The starting design was an antibody Fv modelled against an IrrE N-terminal-like domain-containing protein from Bradyrhizobium.

Target: MVITDLKRHFLKLCADEEVDVQWCDNPLKALALSGELEFIRTPCITSEIAYAVAMHELGHIKSRNRSTEQIARERAAWDWARRNALKWTPRMEAYAAASLRWYEDQPSEPAGKPDNQ

Starting design: VH: QVQLVQSGAEVKKPGASVKVSCKASGYTDDLVFNHWVRQAPGQGLEWMGTILIVIGSTNYAQKFQGRVSMTRDTSTSTVYMELSSLRYEDTAVYYCARDSDVVEEDDDDLIYQLQVYWGQGTLVTVSS VL: QSVLTQPASVSGSPGQSITISCTGTSSDFGGGSYFSWYQQHPGKAPKLMIYEDSERPSGVSSRFSGSKSGNTASLTISGLQAEDEADYYCFSLASNWSGVFGGGTKLTVL

This is the structural model for those sequences.
Amino acid sequence: MVITDLKRHFLKLCADEEVDVQWCDNPLKALALSGELEFIRTPCITSEIAYAVAMHELGHIKSRNRSTEQIARERAAWDWARRNALKWTPRMEAYAAASLRWYEDQPSEPAGKPDNQ
Amino acid sequence: QVQLVQSGAEVKKPGASVKVSCKASGYTDDLVFNHWVRQAPGQGLEWMGTILIVIGSTNYAQKFQGRVSMTRDTSTSTVYMELSSLRYEDTAVYYCARDSDVVEEDDDDLIYQLQVYWGQGTLVTVSS
Amino acid sequence: QSVLTQPASVSGSPGQSITISCTGTSSDFGGGSYFSWYQQHPGKAPKLMIYEDSERPSGVSSRFSGSKSGNTASLTISGLQAEDEADYYCFSLASNWSGVFGGGTKLTVL
Repeated sequence: MVITDLKRHFLKLCADEEVDVQWCDNPLKALALSGELEFIRTPCITSEIAYAVAMHELGHIKSRNRSTEQIARERAAWDWARRNALKWTPRMEAYAAASLRWYEDQPSEPAGKPDNQ
Repeated sequence: QVQLVQSGAEVKKPGASVKVSCKASGYTDDLVFNHWVRQAPGQGLEWMGTILIVIGSTNYAQKFQGRVSMTRDTSTSTVYMELSSLRYEDTAVYYCARDSDVVEEDDDDLIYQLQVYWGQGTLVTVSS
Repeated sequence: QSVLTQPASVSGSPGQSITISCTGTSSDFGGGSYFSWYQQHPGKAPKLMIYEDSERPSGVSSRFSGSKSGNTASLTISGLQAEDEADYYCFSLASNWSGVFGGGTKLTVL
């Protein structure tokens, strides 16, 4: 598999949708912001799993799921990534499953966080 | 190149617990799965479970659910497997294995291939 | 509880081709399950020979090939050599990242 093709595919999708991209070192700081200026922070695409993470963040923007339940938004983002990926491998699917299980196992988030991005 | 070095052999009594460590050296990435696989003497390979290093999320084989715990310390590049309530049939060699993307340059392209790196194995003997 | 069935042993002569089968249920082979093959020589850790049903890692001879059809994954070794004498395991990773090994096949090169 050519990782460069996966990276090009992701960047083309972002360019087509006018989504700005910032690379980050820490995968746990990946995020997607919707609105007038759309923005993704994601790890550099140097592996198939890093590609899946990037596509997942774009899926948050493109799936347009506005559920108040975080797990529903996560599922929608992964579903979008799976359908729109140039290739979807078993390790990408395993990562999606592991990520969703992490959310299922977390306690409810504390109330009261301000509405900021 | 990734190398996985496991802790040394252990002898345990029935009912005890064992904790096996597996330290990765060389280039490592936290977006990887680490597996634990055991092999009883003269027997085949048995998958015990998997941990996703970056978040610590685990999935255990149903046979071991409730007796196995897999954890990691990303600061030391070390993963752990603890098996409790040991029985004689838990006597086996315990392997850690890690899926890793191997990326090679070919002109301006990065080419992906999968590799699985294995530790040397840890013999755990359960004996009275 | 998945079970992957392999023959206990197979044999071949140097230069021949042999195929090792790995058979499961339709639930083992449907829904995005992918298969890997591992080689294990006595006293050594396993080595990945095939992943994603038919892909070879770097450093694995093109004499090794994998395929999947129906409820059966297959490992084919062409141009059999003495060094190929080992145990071979199929491994299935389901879409929920749950794994299972087949029972293993001892390959003897006569």

Binder residues carry H: or L: for the heavy or light chain, target residues have no prefix, and numbering is sequential along each chain. All structures and outcomes here are predictions, not measurements, and real binding may differ.

CDR-H1 and CDR-H2 covered a hydrophobic patch around P27, Y95 and A98. CDR-H3 paired with the target's N-terminal backbone and reached the charged residues E48 and R91, while the light chain rested on the helix running through P90 and A97.

## Variant 1: H:S57D/H:D109S/L:S95G

H:S57 hydrogen-bonded to the A98 backbone, H:D109 touched V2 and formed a salt bridge with R8, and L:S95 grazed E93, A94 and A97. Mutated together, they gave a large predicted loss. No reliable pose emerged, so contacts could not explain it.

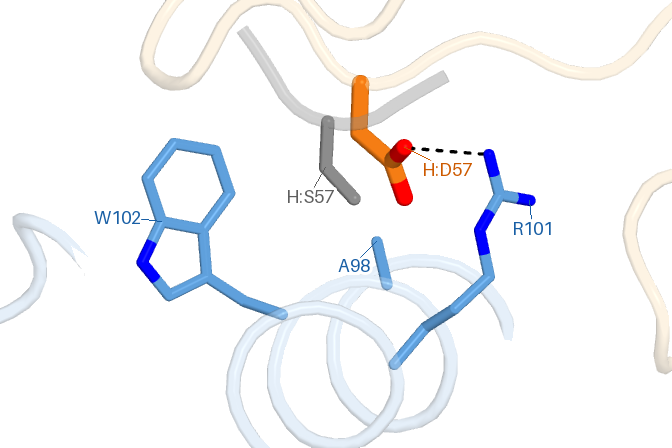
H:S57D near A98, R101 and W102, with the old side chain gray, the new one orange and target residues blue. Only one of the repeated predictions is pictured each time, with dashes for its possible hydrogen bonds; the text follows the consensus of the predictions, so the two can differ.

## Variant 2: H:V103G

In CDR-H3, H:V103 only brushed T46. With glycine, computed binding went up, making this the best design so far. H:G103 formed a backbone-to-backbone hydrogen bond with T46, and H:L110 settled against I3. Glycine's flexibility probably let the loop fit more closely.

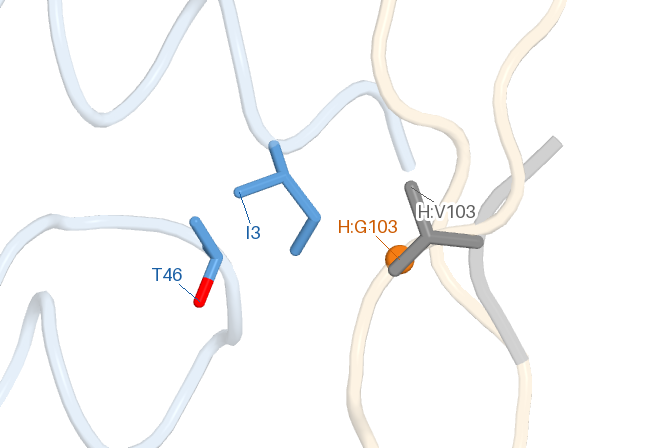
H:V103G beside I3 and T46.

## Variant 3: H:F33L/H:I55V/L:N96T

H:F33 lay against A94, Y95 and A98, H:I55 met S99 and W102, and L:N96 hardly reached A97. The variant scored far below the best design so far and had no dependable pose. Shrinking two hydrophobic side chains may have loosened the packing, though no mutation was tested alone.

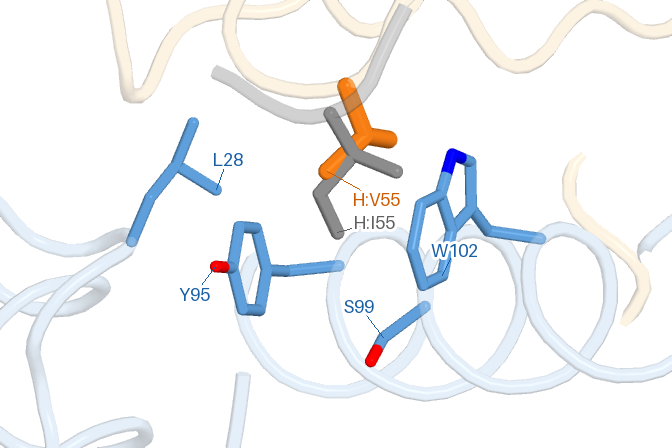
H:I55V among L28, Y95, S99 and W102.

## Variant 4: H:L31D/H:V54A/H:L110D

H:L31 and H:V54 both covered P27 and Y95, while H:L110 leaned on I3 and T46. Computed binding fell sharply, and the binder could not be placed with confidence. Putting charges on largely nonpolar surfaces while trimming a valine was a plausible cause.

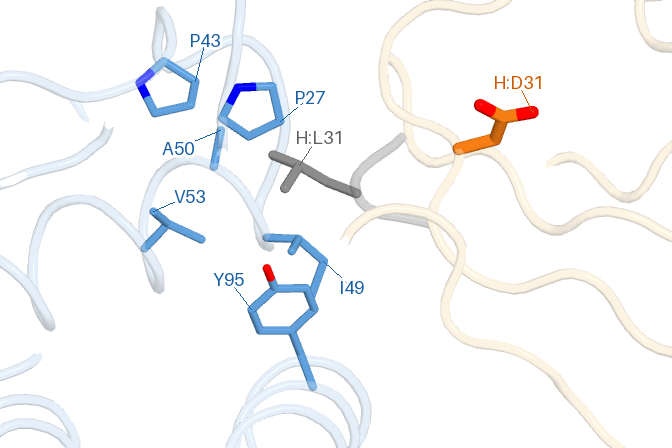
H:L31D laid onto the earlier design's pose, near P27, A50 and Y95.

## Variant 5: H:S57D

H:S57, the CDR-H2 serine bonded to the A98 backbone, was now mutated alone. The predicted loss was large. Aspartate formed a salt bridge with R101 but sat near the negative D105, the backbone bond disappeared, and nearby packing against A98 and S99 was lost. These costs apparently outweighed the new ion pair.

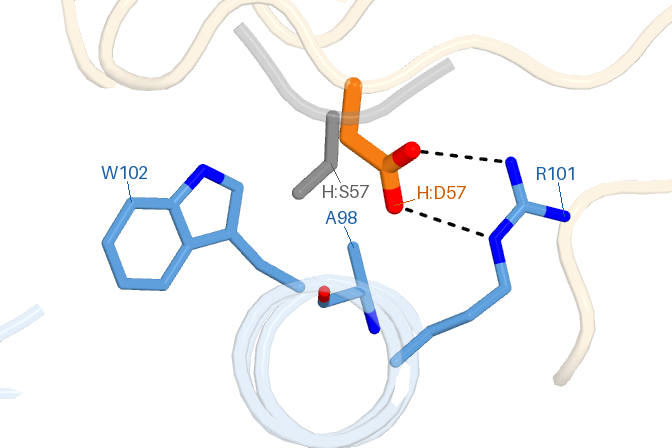
H:S57D with A98, R101 and W102.

## Variant 6: H:L114P

H:L114, late in CDR-H3, rested against R91. Proline there was expected to hurt. It scarcely reached R91, and H:Y112 lost its hydrogen bond to E48, suggesting that the rigid ring both removed packing and disturbed the loop.

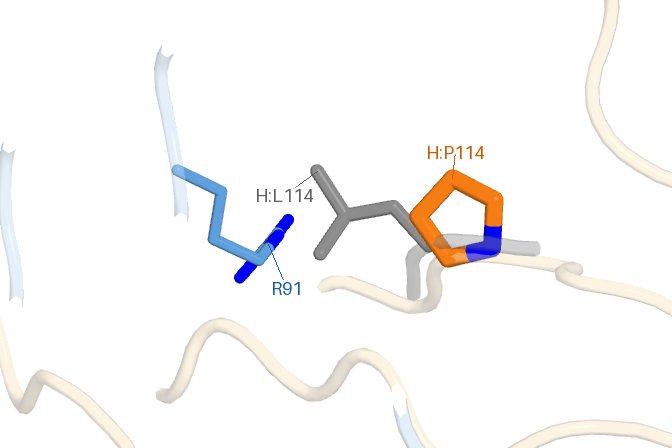
H:L114P next to R91.

## Variant 7: H:N59Y

In the best design so far, H:N59 of CDR-H2 only skimmed R101. The tyrosine variant scored below that design. Its ring met A98 and R101, but L:W97 lost A98 and L:S95 lost E93, so the added bulk may have displaced the light chain.

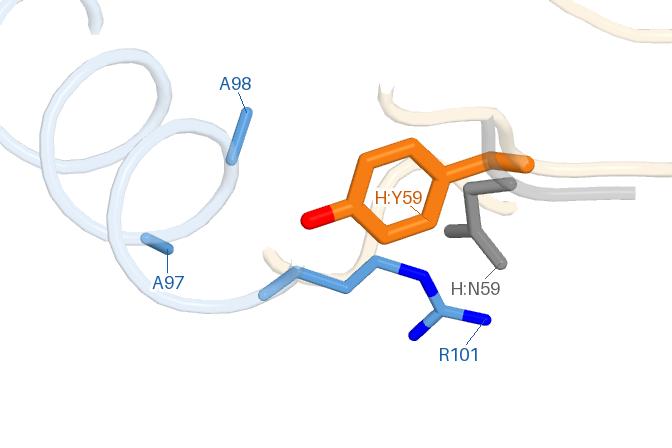
H:N59Y near A97, A98 and R101.

## Variant 8: H:L52M/H:G103L/L:Y34Q

H:L52 covered Y95 and A98, H:G103 bonded to the T46 backbone, and L:Y34 touched P90. Computed binding went down steeply. Methionine and glutamine kept the same partners, while H:L103 traded the backbone bond for packing and H:V54 lost Y95. Losing glycine may have contributed, but the effects could not be separated.

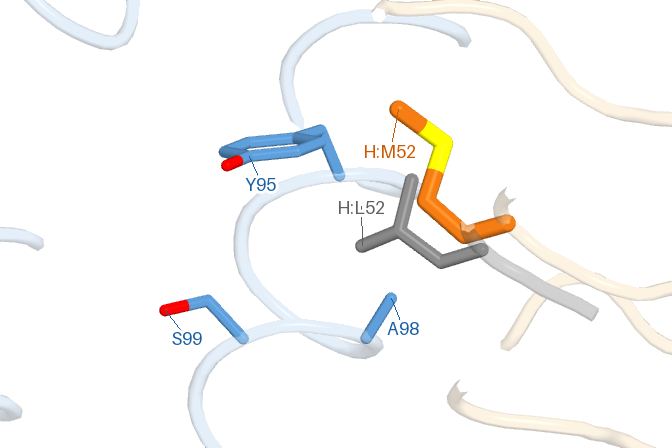
H:L52M against Y95, A98 and S99.

## Variant 9: H:G103N

Here the glycine paired with T46 was the only residue replaced. The result was a predicted loss. Asparagine still hydrogen-bonded to the T46 backbone, but the link between the two main chains was gone. As with valine and leucine, a side chain seemed to hinder that close approach.

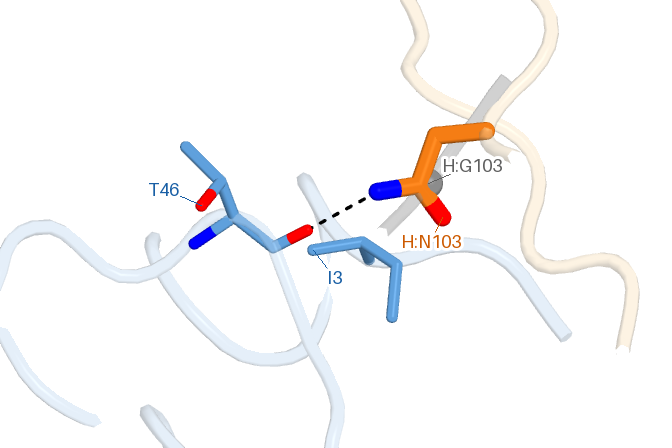
H:G103N beside I3 and T46.

## Variant 10: H:D101S

In CDR-H3, H:D101 sat near E48, another negative charge. Serine left computed binding about unchanged. It hydrogen-bonded to E48, but the bonds from H:G103 to T46 and H:Y112 to E48 vanished, perhaps cancelling the benefit. The mutation was not kept.

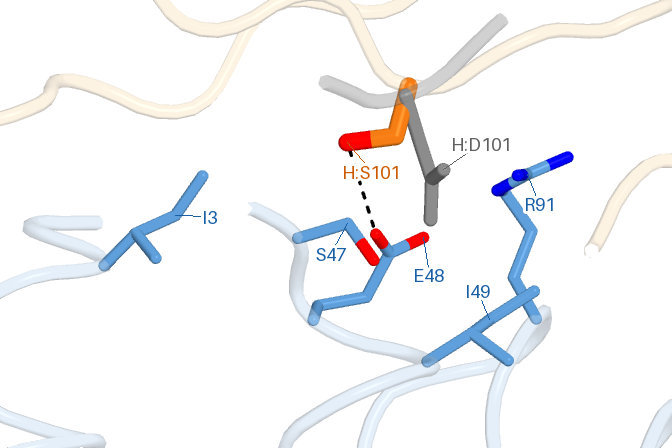
H:D101S among S47, E48 and R91.

## Variant 11: H:L31F

H:L31 of CDR-H1 contacted P27, A50 and Y95. Phenylalanine scored about level and was not carried forward. It also reached P43, I49 and V53, while H:F33 lost A98. The patch seemed to accept a larger hydrophobic group without rewarding it.

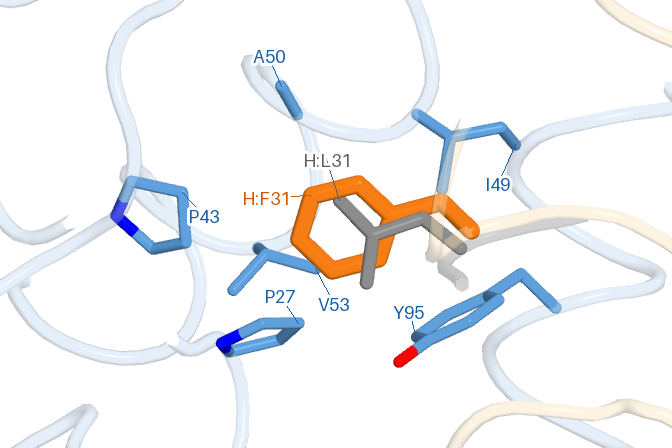
H:L31F with P27, P43, I49, A50, V53 and Y95.

## Variant 12: H:I55F/H:Y112D

H:I55 touched S99 and W102, while H:Y112 lay against M1, I3 and E48 and hydrogen-bonded to E48. The pair gave a predicted gain and became the best design so far. H:F55 extended to L28 and Q117, and its backbone bonded to W102. H:D112 kept the backbone pairing with M1 and gained a salt bridge to R91, despite lying near E48. Broader packing, the new ion pair or both could have been responsible.

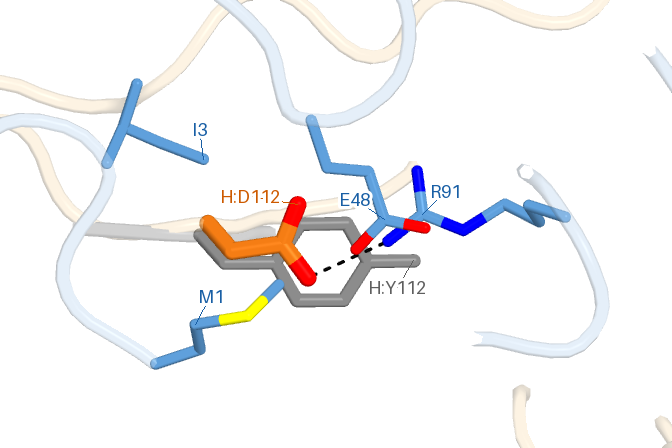
H:Y112D near M1, I3, E48 and R91.

## Variant 13: L:G32Y/L:S95G/L:W97F

L:G32 in CDR-L1 barely met P90. In CDR-L3, L:S95 grazed the helix and L:W97 covered A94, A97, A98 and R101. The variant scored above the best design so far and replaced it. L:Y32 spread across R82, W88, P90 and E93, L:G95 remained marginal, and L:F97 kept all of tryptophan's partners except A94. The tyrosine's new surface was a likely contributor, although no variant isolated it.

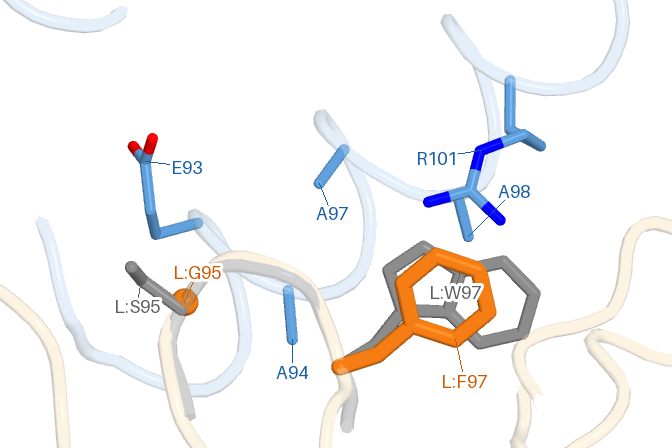
L:W97F and L:S95G along E93, A94, A97, A98 and R101.

## Variant 14: H:D101E/L:Y34D

By now H:D101 formed a salt bridge with R91, and L:Y34 lay over P90 and R91. These mutations were expected to hurt. Glutamate kept the bridge but pressed against E48, L:D34 retained only P90, and H:D112 let go of M1. Crowding an already acidic region may have been the cost.

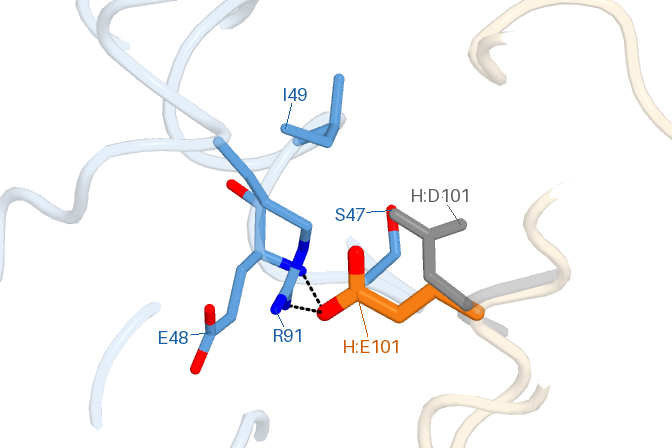
H:D101E among S47, E48, I49 and R91.

## Variant 15: H:D101E

The aspartate paired with R91 was next lengthened on its own. Computed binding went down. Glutamate held the bridge and bonded to the E48 backbone, yet H:G103 lost its bond to T46 and H:D112 its packing against M1. The extra methylene probably shifted CDR-H3.

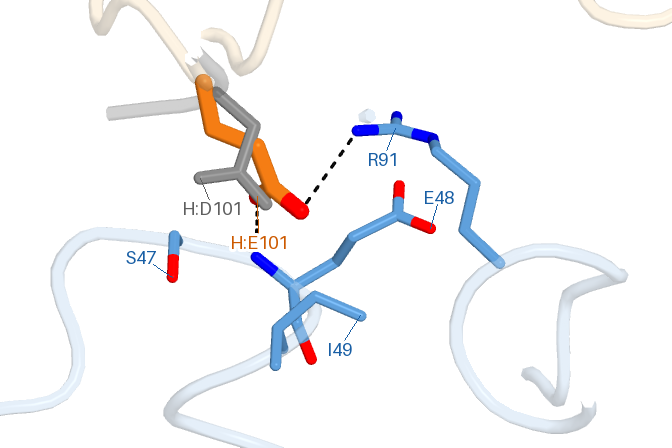
H:D101E beside S47, E48, I49 and R91.

## Variant 16: H:S57Q/H:D112Q

H:S57 bonded to the A98 backbone and touched R101 and W102, while H:D112 linked M1 and R91. The variant scored below the best design so far. H:Q57 exchanged the A98 bond for one to D105, and H:Q112 lost both the M1 pairing and the salt bridge. Either change could account for the drop.

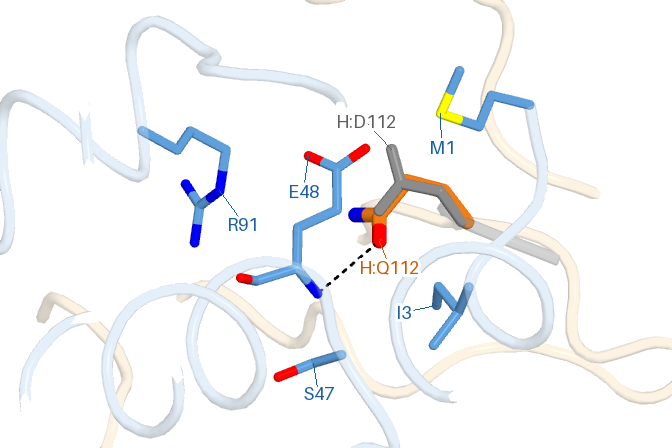
H:D112Q near M1, I3, E48 and R91.

## The final design

Variant 13 was the best overall, carrying H:I55F/H:V103G/H:Y112D/L:G32Y/L:S95G/L:W97F. It scored far above the start, and its interface was predicted with confidence.

Final design: VH: QVQLVQSGAEVKKPGASVKVSCKASGYTDDLVFNHWVRQAPGQGLEWMGTILIVFGSTNYAQKFQGRVSMTRDTSTSTVYMELSSLRYEDTAVYYCARDSDVGEEDDDDLIDQLQVYWGQGTLVTVSS VL: QSVLTQPASVSGSPGQSITISCTGTSSDFGGYSYFSWYQQHPGKAPKLMIYEDSERPSGVSSRFSGSKSGNTASLTISGLQAEDEADYYCFSLAGNFSGVFGGGTKLTVL

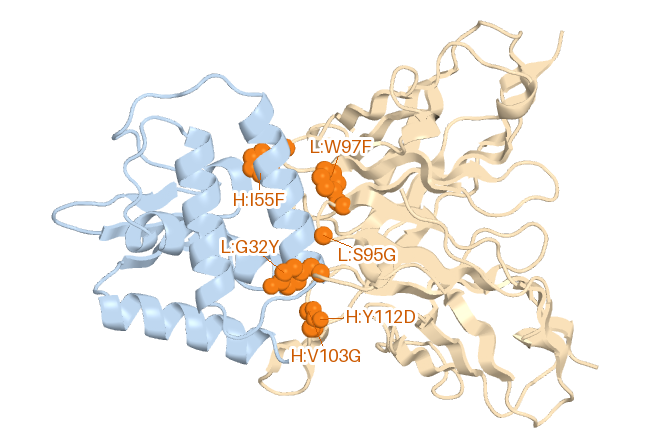
The final complex, with the target pale blue, the binder pale orange and side chains that differ from the start as orange spheres.

Against this target, the predictions favored hydrophobic side chains at H:31, H:33, H:52, H:54 and H:55, covering P27, L28 and the helix face from A94 to W102. Aromatics at L:32, L:34 and L:97 extended that cover, though the evidence for them came from combined mutations. Where the binder met target backbone, small residues did best: serine at H:57 for A98 and glycine at H:103 for T46. The backbones of H:110 and H:112 held the N-terminus, and R91 suited leucine at H:114 with short acidic side chains nearby at H:101 and H:112, although serine was tolerated at H:101 in an earlier design.

The predictions argued against aspartate at H:57, tyrosine at H:59, glutamate at H:101, proline at H:114 and combinations that shrank or charged the hydrophobic patch. An added contact seldom raised computed binding when it cost a hydrogen bond to the target's backbone.